Biochemist: The target is a DUF3006 domain-containing protein from a Nitrososphaerota archaeon.

Target sequence: MLVKIQEIIADKVKVVELDIDNYGSVIPLRELELRLPEDDSVIKVLSSCEYAAIFTESDTNESGKTIILANSVSLDELNEEKKRAIDRMNKK

Starting nanobody, numbered sequentially along the chain: EVQLVESGGGLVQAGGSLGLSCSASGLVFSISIMGWYRQAPGKQREFVARIYNNGITKYADTVKGRFTISRDNAKNTVYLQMNSLKPEDTAVYYCSSLVPFSGQYWGQGTLVTVSS

The predicted pose of the binder on its target:
Amino acid sequence: MLVKIQEIIADKVKVVELDIDNYGSVIPLRELELRLPEDDSVIKVLSSCEYAAIFTESDTNESGKTIILANSVSLDELNEEKKRAIDRMNKK
Amino acid sequence: EVQLVESGGGLVQAGGSLGLSCSASGLVFSISIMGWYRQAPGKQREFVARIYNNGITKYADTVKGRFTISRDNAKNTVYLQMNSLKPEDTAVYYCSSLVPFSGQYWGQGTLVTVSS
């Protein structure tokens, strides 16, 4: 999941979920509030960046999502990786 | 096509040191989370170390202070320096990459054997 970090509050983070279109433009999808893991390394990454690529796990009741891992990202690098991912999917 | 290739495994005596490396291709390495996992015979695969693209690291408690993960984005390579090795460190070590949009990839593994 690609996100823009808005605010970290205690055990939660407010984000805007983003998509990147075929022209490399950023499209805001929705605002989310996600739970932070106990892993301090993830919290440190999220505190140091504006844009992040995050991996989440759904809660058992499907009412929320918990962040498992996060990585800081630039939009240019994300655009490049999205093109590679599309190319890999088209080969399958 | 994403490929992860580990190297540097082998036989080493307890108290010795060994350096592993993993070369990645087919991905944007600079935005990938890189890591090392290990699996001993008859056991579940376990987390060893992780490095984020900004240099933040995480270690399993069992290796903290002995192992060091590092990365070289110019070479698309992640490293695991293992010091003060114990027989309990004997395992197949796997390189892992978590890639935006594409998910998680694994190498084939490299065997590390630590003799007493």

Structural biologist: All structures and effects on binding here are computed predictions, not measurements.

Biochemist: What does Y52H do in the nanobody's CDR2?

Structural biologist: Predicted binding is essentially unchanged, so the starting sequence remains the working design. Histidine offers a smaller, more polar ring, but neither version is placed reliably enough on the target to compare contacts.

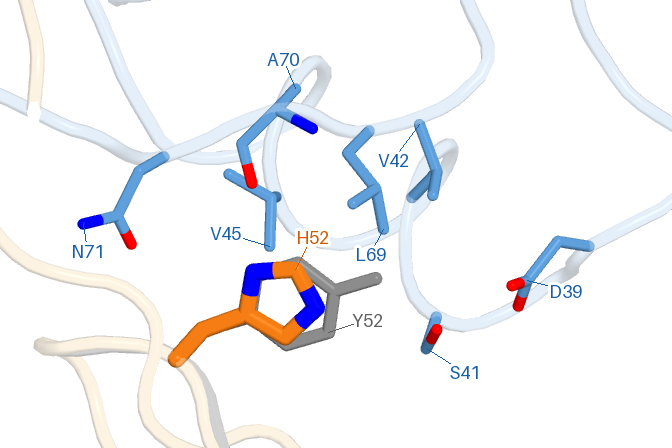
Y52H near target Val45, Leu69 and Ala70, with the old side chain gray, the new one orange and target residues blue. Dashes in these pictures mark polar contacts in a single prediction; the description keeps to bonds found in a majority of the models.

Biochemist: How about S32Y in CDR1 with N54D in CDR2?

Structural biologist: That variant is a poorer predicted binder. It adds aromatic bulk and a negative charge together, and with its placement uncertain, I can't blame either.

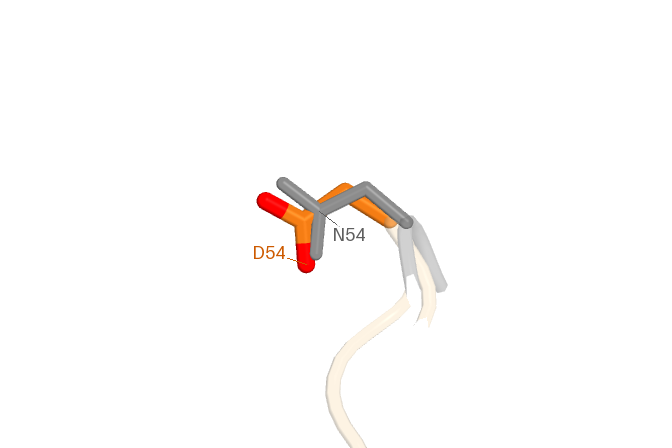
N54D, with the old binder overlaid on the new pose and no target residue near enough to draw.

Biochemist: And V28I, in CDR1?

Structural biologist: Predicted binding stays about level, so Val28 is retained. The nanobody does now settle into a definite position, with Ile28 against target Glu77, Glu80, Glu81 and Arg84. These charged residues have hydrocarbon stems that a nonpolar side chain can rest on.

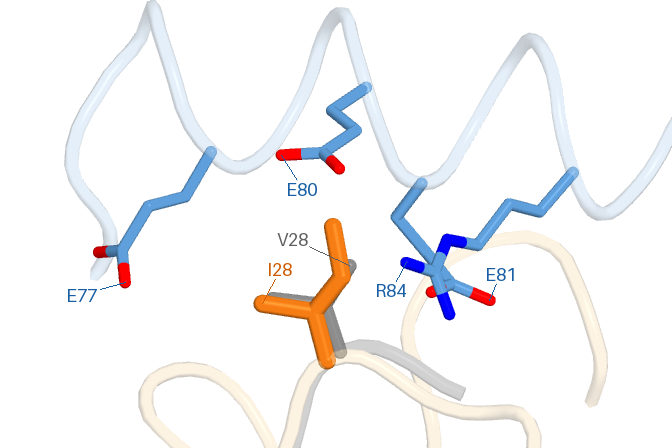
V28I beside target Glu77, Glu80, Glu81 and Arg84.

Biochemist: What happens with N53Y in CDR2?

Structural biologist: It reduces predicted binding. Tyrosine may be too bulky here, though neither version gives trustworthy contacts to support that idea.

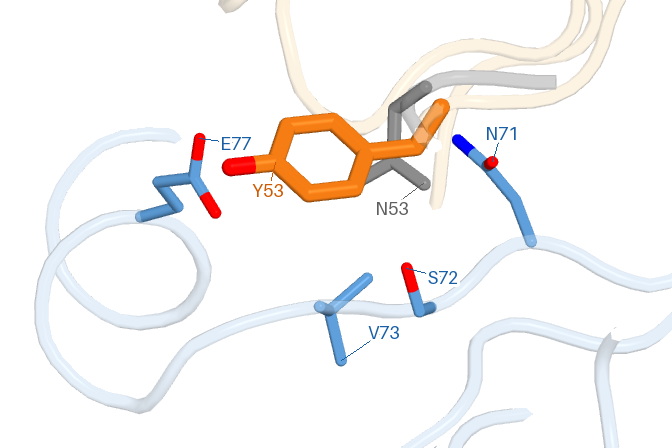
N53Y near target Asn71, Ser72 and Val73.

Biochemist: What about V28L together with G103S in CDR3?

Structural biologist: Predicted binding is reduced. Leucine moves the side chain's branch point and serine restricts a flexible backbone position, but the docking is too uncertain to say which matters.

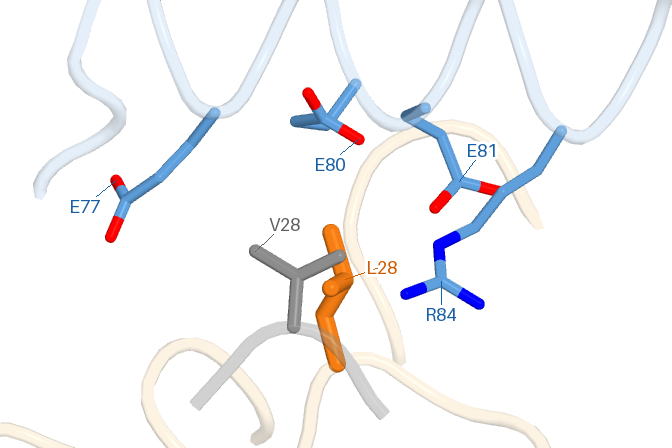
V28L with target Glu77, Glu80, Glu81 and Arg84.

Biochemist: And I31T with I33M, both in CDR1?

Structural biologist: There is little change in predicted binding. One isoleucine becomes smaller and polar, the other more flexible, and the complex remains ill defined. The starting sequence is still the working design.

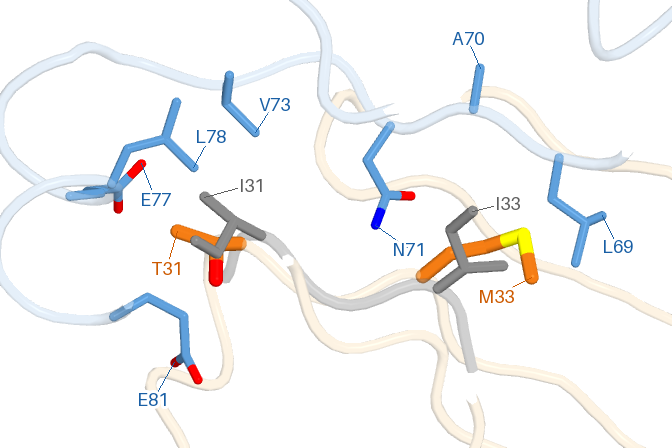
I31T and I33M near target Leu69, Asn71, Val73 and Leu78.

Biochemist: How does S32V with N53P fare?

Structural biologist: The pair makes a poorer predicted binder. Both residues restrict the shapes a loop can adopt, which might be the cost, but there are no dependable contacts to judge from.

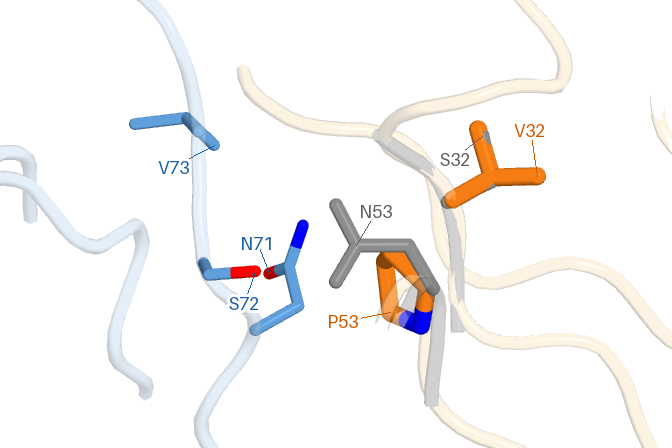
S32V and N53P beside target Asn71, Ser72 and Val73.

Biochemist: What if I33L is combined with Y52H?

Structural biologist: Predicted binding is improved, and this becomes the working design. The previously uncertain complex is now well defined. Binder Leu33 makes a hydrophobic contact with target Leu69, while binder His52 rests on target Val45 and hydrogen-bonds to the backbone of Ala70. Since Y52H alone made little difference, Leu33 appears necessary for the gain, but I can't tell whether it would suffice without the histidine.

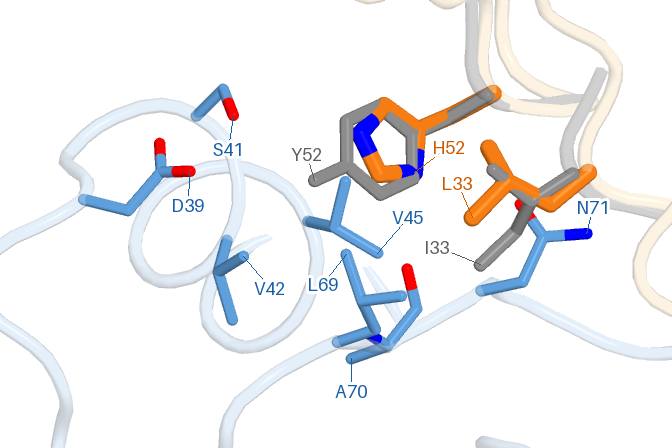
I33L and Y52H with target Val45, Leu69, Ala70 and Asn71.

Biochemist: From there, what do S30W in CDR1 and Y105W in CDR3 do?

Structural biologist: They sharply reduce predicted binding. In the working design, Ser30 hydrogen-bonds to target Glu77, and Tyr105 only grazes target Arg88. With both tryptophans, the nanobody has no settled position. Replacing a small hydrogen-bonding residue with a large ring is a plausible cause, though the mutations can't be separated.

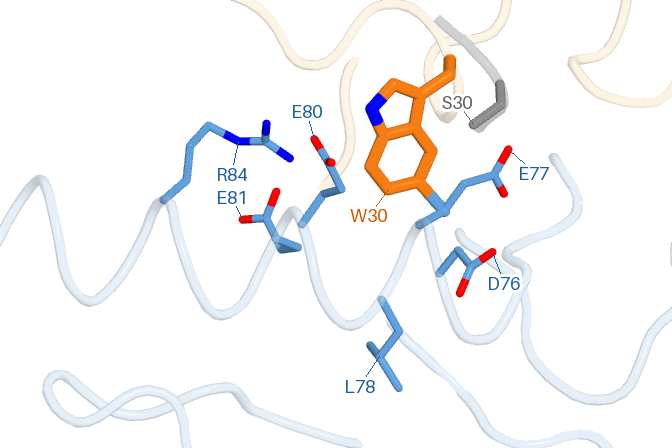
S30W near target Asp76, Glu77, Glu80 and Glu81.

Biochemist: What about F101L in CDR3?

Structural biologist: It is a poorer predicted binder. Binder Phe101 lies against Leu78, Glu81 and Lys82 on a target helix. Leucine keeps Leu78 and Lys82 but loses Glu81, and neighbouring binder Pro100 loses its contact with target Leu78. The broad aromatic ring probably covers this helix face more fully.

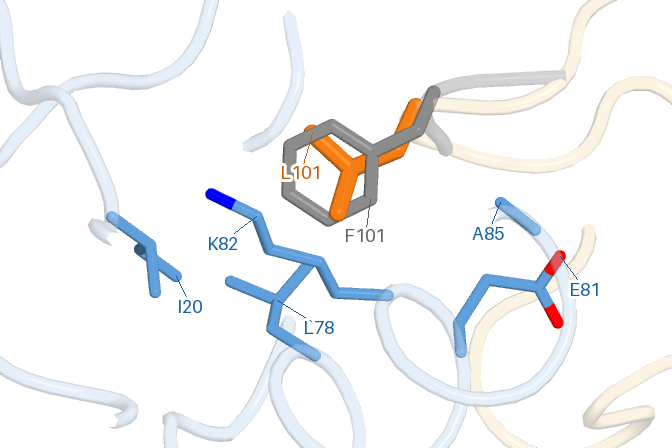
F101L against target Leu78, Glu81 and Lys82.

Biochemist: And L33Y?

Structural biologist: Predicted binding is greatly reduced. The working design's Leu33 sits on Leu69 in a target strand, whereas the tyrosine variant can't be placed reliably. A long, rigid ring with a polar tip may not fit that space.

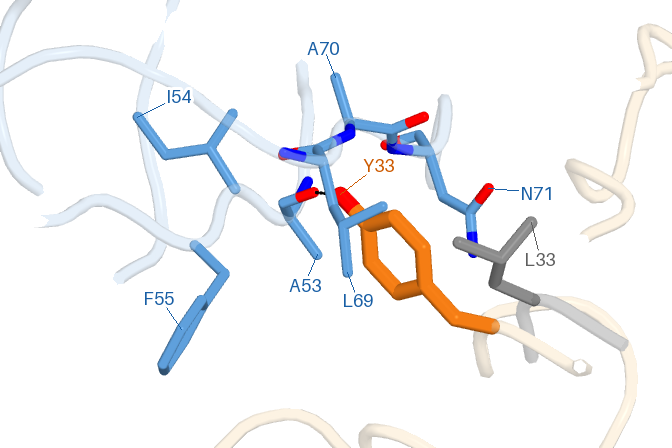
L33Y near target Ala53, Phe55, Leu69 and Asn71.

Biochemist: How does L33F compare with the working design?

Structural biologist: It reduces predicted binding, so Leu33 stays. Phenylalanine keeps target Leu69 and also reaches Ala70 and Asn71. Elsewhere, however, binder Ile56, Leu98 and Pro100 lose their contacts with target Val45, Leu69 and Leu78, respectively. Together with the tyrosine result, this suggests that a ring here disturbs the seating of the other loops, even when it touches more of the target itself.

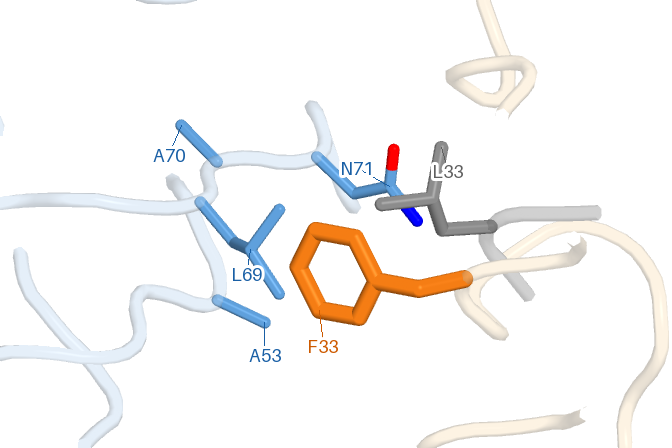
L33F beside target Leu69, Ala70 and Asn71.

Biochemist: What does N53S do?

Structural biologist: It gives a far better predicted binder and becomes the working design. Binder Asn53 lies against target Asn71, hydrogen-bonds to it through its own backbone, and bonds to both the backbone and side chain of target Ser72. Serine keeps the backbone-mediated bonds, gives up the Ser72 side chain, and replaces the packing against Asn71 with a hydrogen bond.

Nearby, binder Leu33 gains contact with target Asn71 and binder Asn54 with target Ser72, although binder Pro100 loses target Ala53. I infer that a small polar residue lets CDR2 fit this strand more closely, which would also agree with the earlier loss from tyrosine.

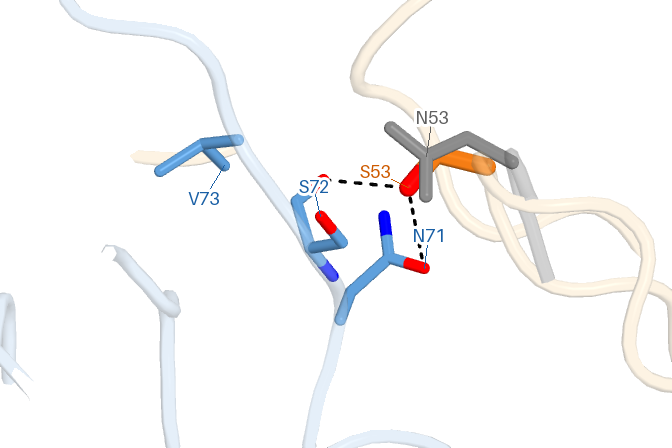
N53S with target Asn71, Ser72 and Val73.

Biochemist: And I31R?

Structural biologist: Predicted binding falls steeply. Binder Ile31 nestles among target Val73, Glu77, Leu78 and Glu81, with its backbone hydrogen-bonded to Asn71. With arginine, no clear arrangement survives. The glutamates might seem to invite a positive charge, but the valine and leucine probably make this a site for a compact hydrophobic residue.

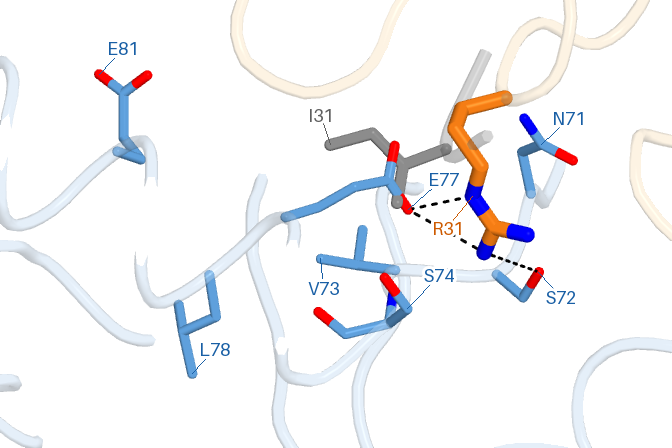
I31R among target Asn71, Val73, Glu77, Leu78 and Glu81.

Biochemist: What about V28P?

Structural biologist: That is a much poorer predicted binder. Binder Val28 rests on target Glu77, Glu80, Glu81 and Arg84, and its backbone hydrogen-bonds to Glu81. Proline has no amide hydrogen to donate and also constrains the loop. Either could explain why the variant's placement becomes uncertain.

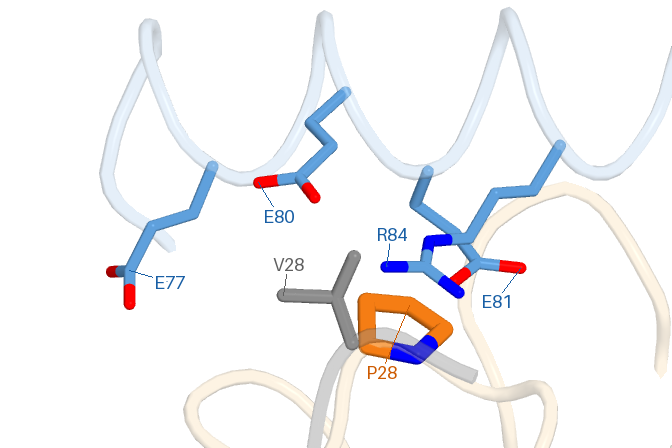
V28P overlaid on the earlier design's pose, with target Glu77, Glu80, Glu81 and Arg84.

Biochemist: How does L98I in CDR3 fare?

Structural biologist: Predicted binding is improved, and the mutation joins the working design. Both leucine and isoleucine contact Phe55 on a target strand. Branching closer to the backbone might fit that ring better or steady the loop, but the contacts themselves don't explain the gain.

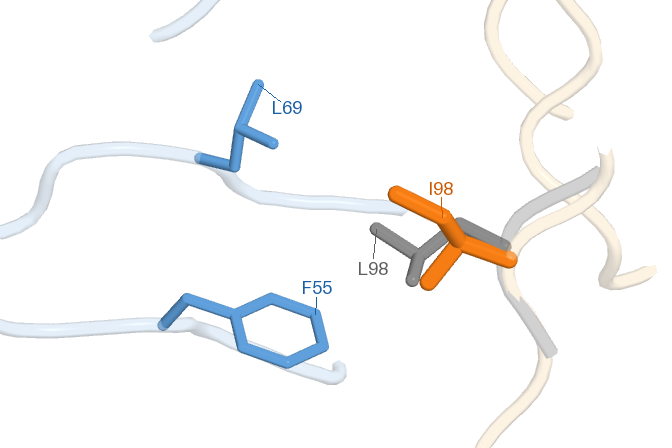
L98I beside target Phe55 and Leu69.

Biochemist: And V99I, next door?

Structural biologist: It leaves predicted binding about the same, so Val99 stays. Either residue touches target Glu81, and the extra carbon finds no new partner. Binder Val28 loses contact with target Arg84, and binder Tyr105 loses its hydrogen bond to target Arg88, suggesting that those interactions contribute little.

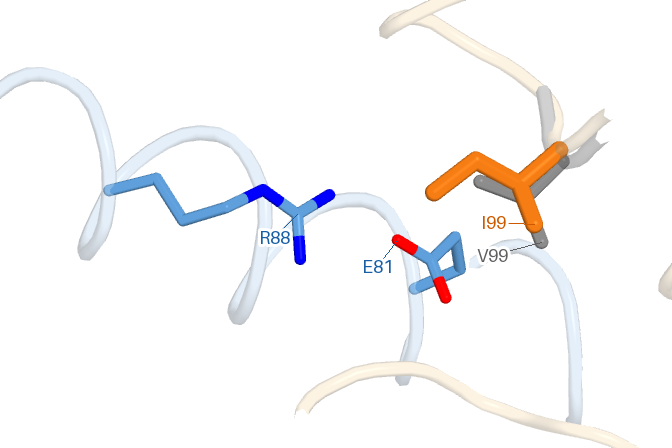
V99I with target Glu81 and Arg88.

Biochemist: What do I98V and F101L do together?

Structural biologist: Predicted binding is reduced, and neither is kept. Binder Val98 still touches target Phe55, but Leu101 retains only target Leu78 and Lys82, losing the phenylalanine's contacts with Leu2 and Glu81. Binder Val28 and Tyr105 also lose target Arg84 and Arg88, respectively. Binder Pro100 gains target Ala53 and Val73, and binder Ser102 hydrogen-bonds to target Glu81, evidently without compensating. The earlier F101L result makes that mutation a likely contributor, while the effect of I98V alone is unknown.

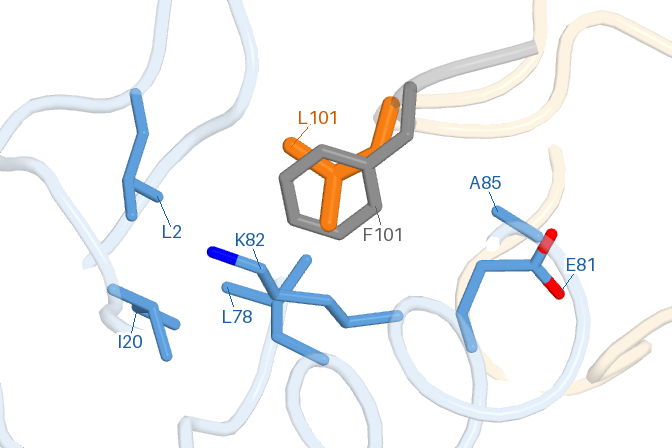
F101L near target Leu2, Leu78, Glu81 and Lys82.

Biochemist: Which design comes out best overall?

Structural biologist: The one carrying I33L, Y52H, N53S and L98I. It is a far better predicted binder than the starting nanobody, and its modelled interface is well defined.

Its sequence is: EVQLVESGGGLVQAGGSLGLSCSASGLVFSISLMGWYRQAPGKQREFVARIHSNGITKYADTVKGRFTISRDNAKNTVYLQMNSLKPEDTAVYYCSSIVPFSGQYWGQGTLVTVSS

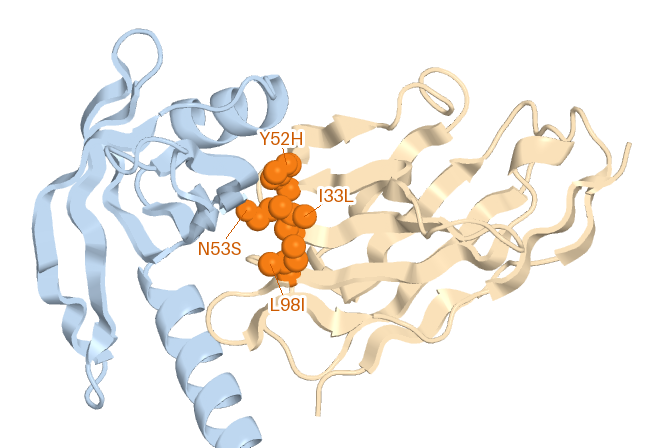
The whole final complex, with the target pale blue, the binder pale orange and the side chains changed by I33L, Y52H, N53S and L98I as orange spheres.

Biochemist: So what does this target want from a binder?

Structural biologist: Along the target strand from Leu69 to Ser72, the predictions favor modest size and hydrogen bonding. Binder Ser53 bonds to target Asn71 and the Ser72 backbone, binder His52 bonds to the Ala70 backbone, and binder Leu33 supplies an aliphatic contact with Asn71. Binder Arg50 and Lys58 add salt bridges to target Asp39, though no variant tests their importance.

On the target helix running through Glu77, Leu78 and Glu81, the predictions favor nonpolar coverage despite the many charges. That means binder Val28 with its backbone amide available, a hydrophobic Ile31 and an aromatic Phe101, with small, polar Ser30 bonding to target Glu77. Against target Phe55, they prefer isoleucine to leucine at binder position 98.

They disfavor aromatic rings at binder positions 33 and 53, arginine at 31, proline at 28, leucine at 101, and paired tryptophans at 30 and 105. Overall, they favor small adjustments of shape that preserve the backbone hydrogen bonds and keep all three loops seated on the target.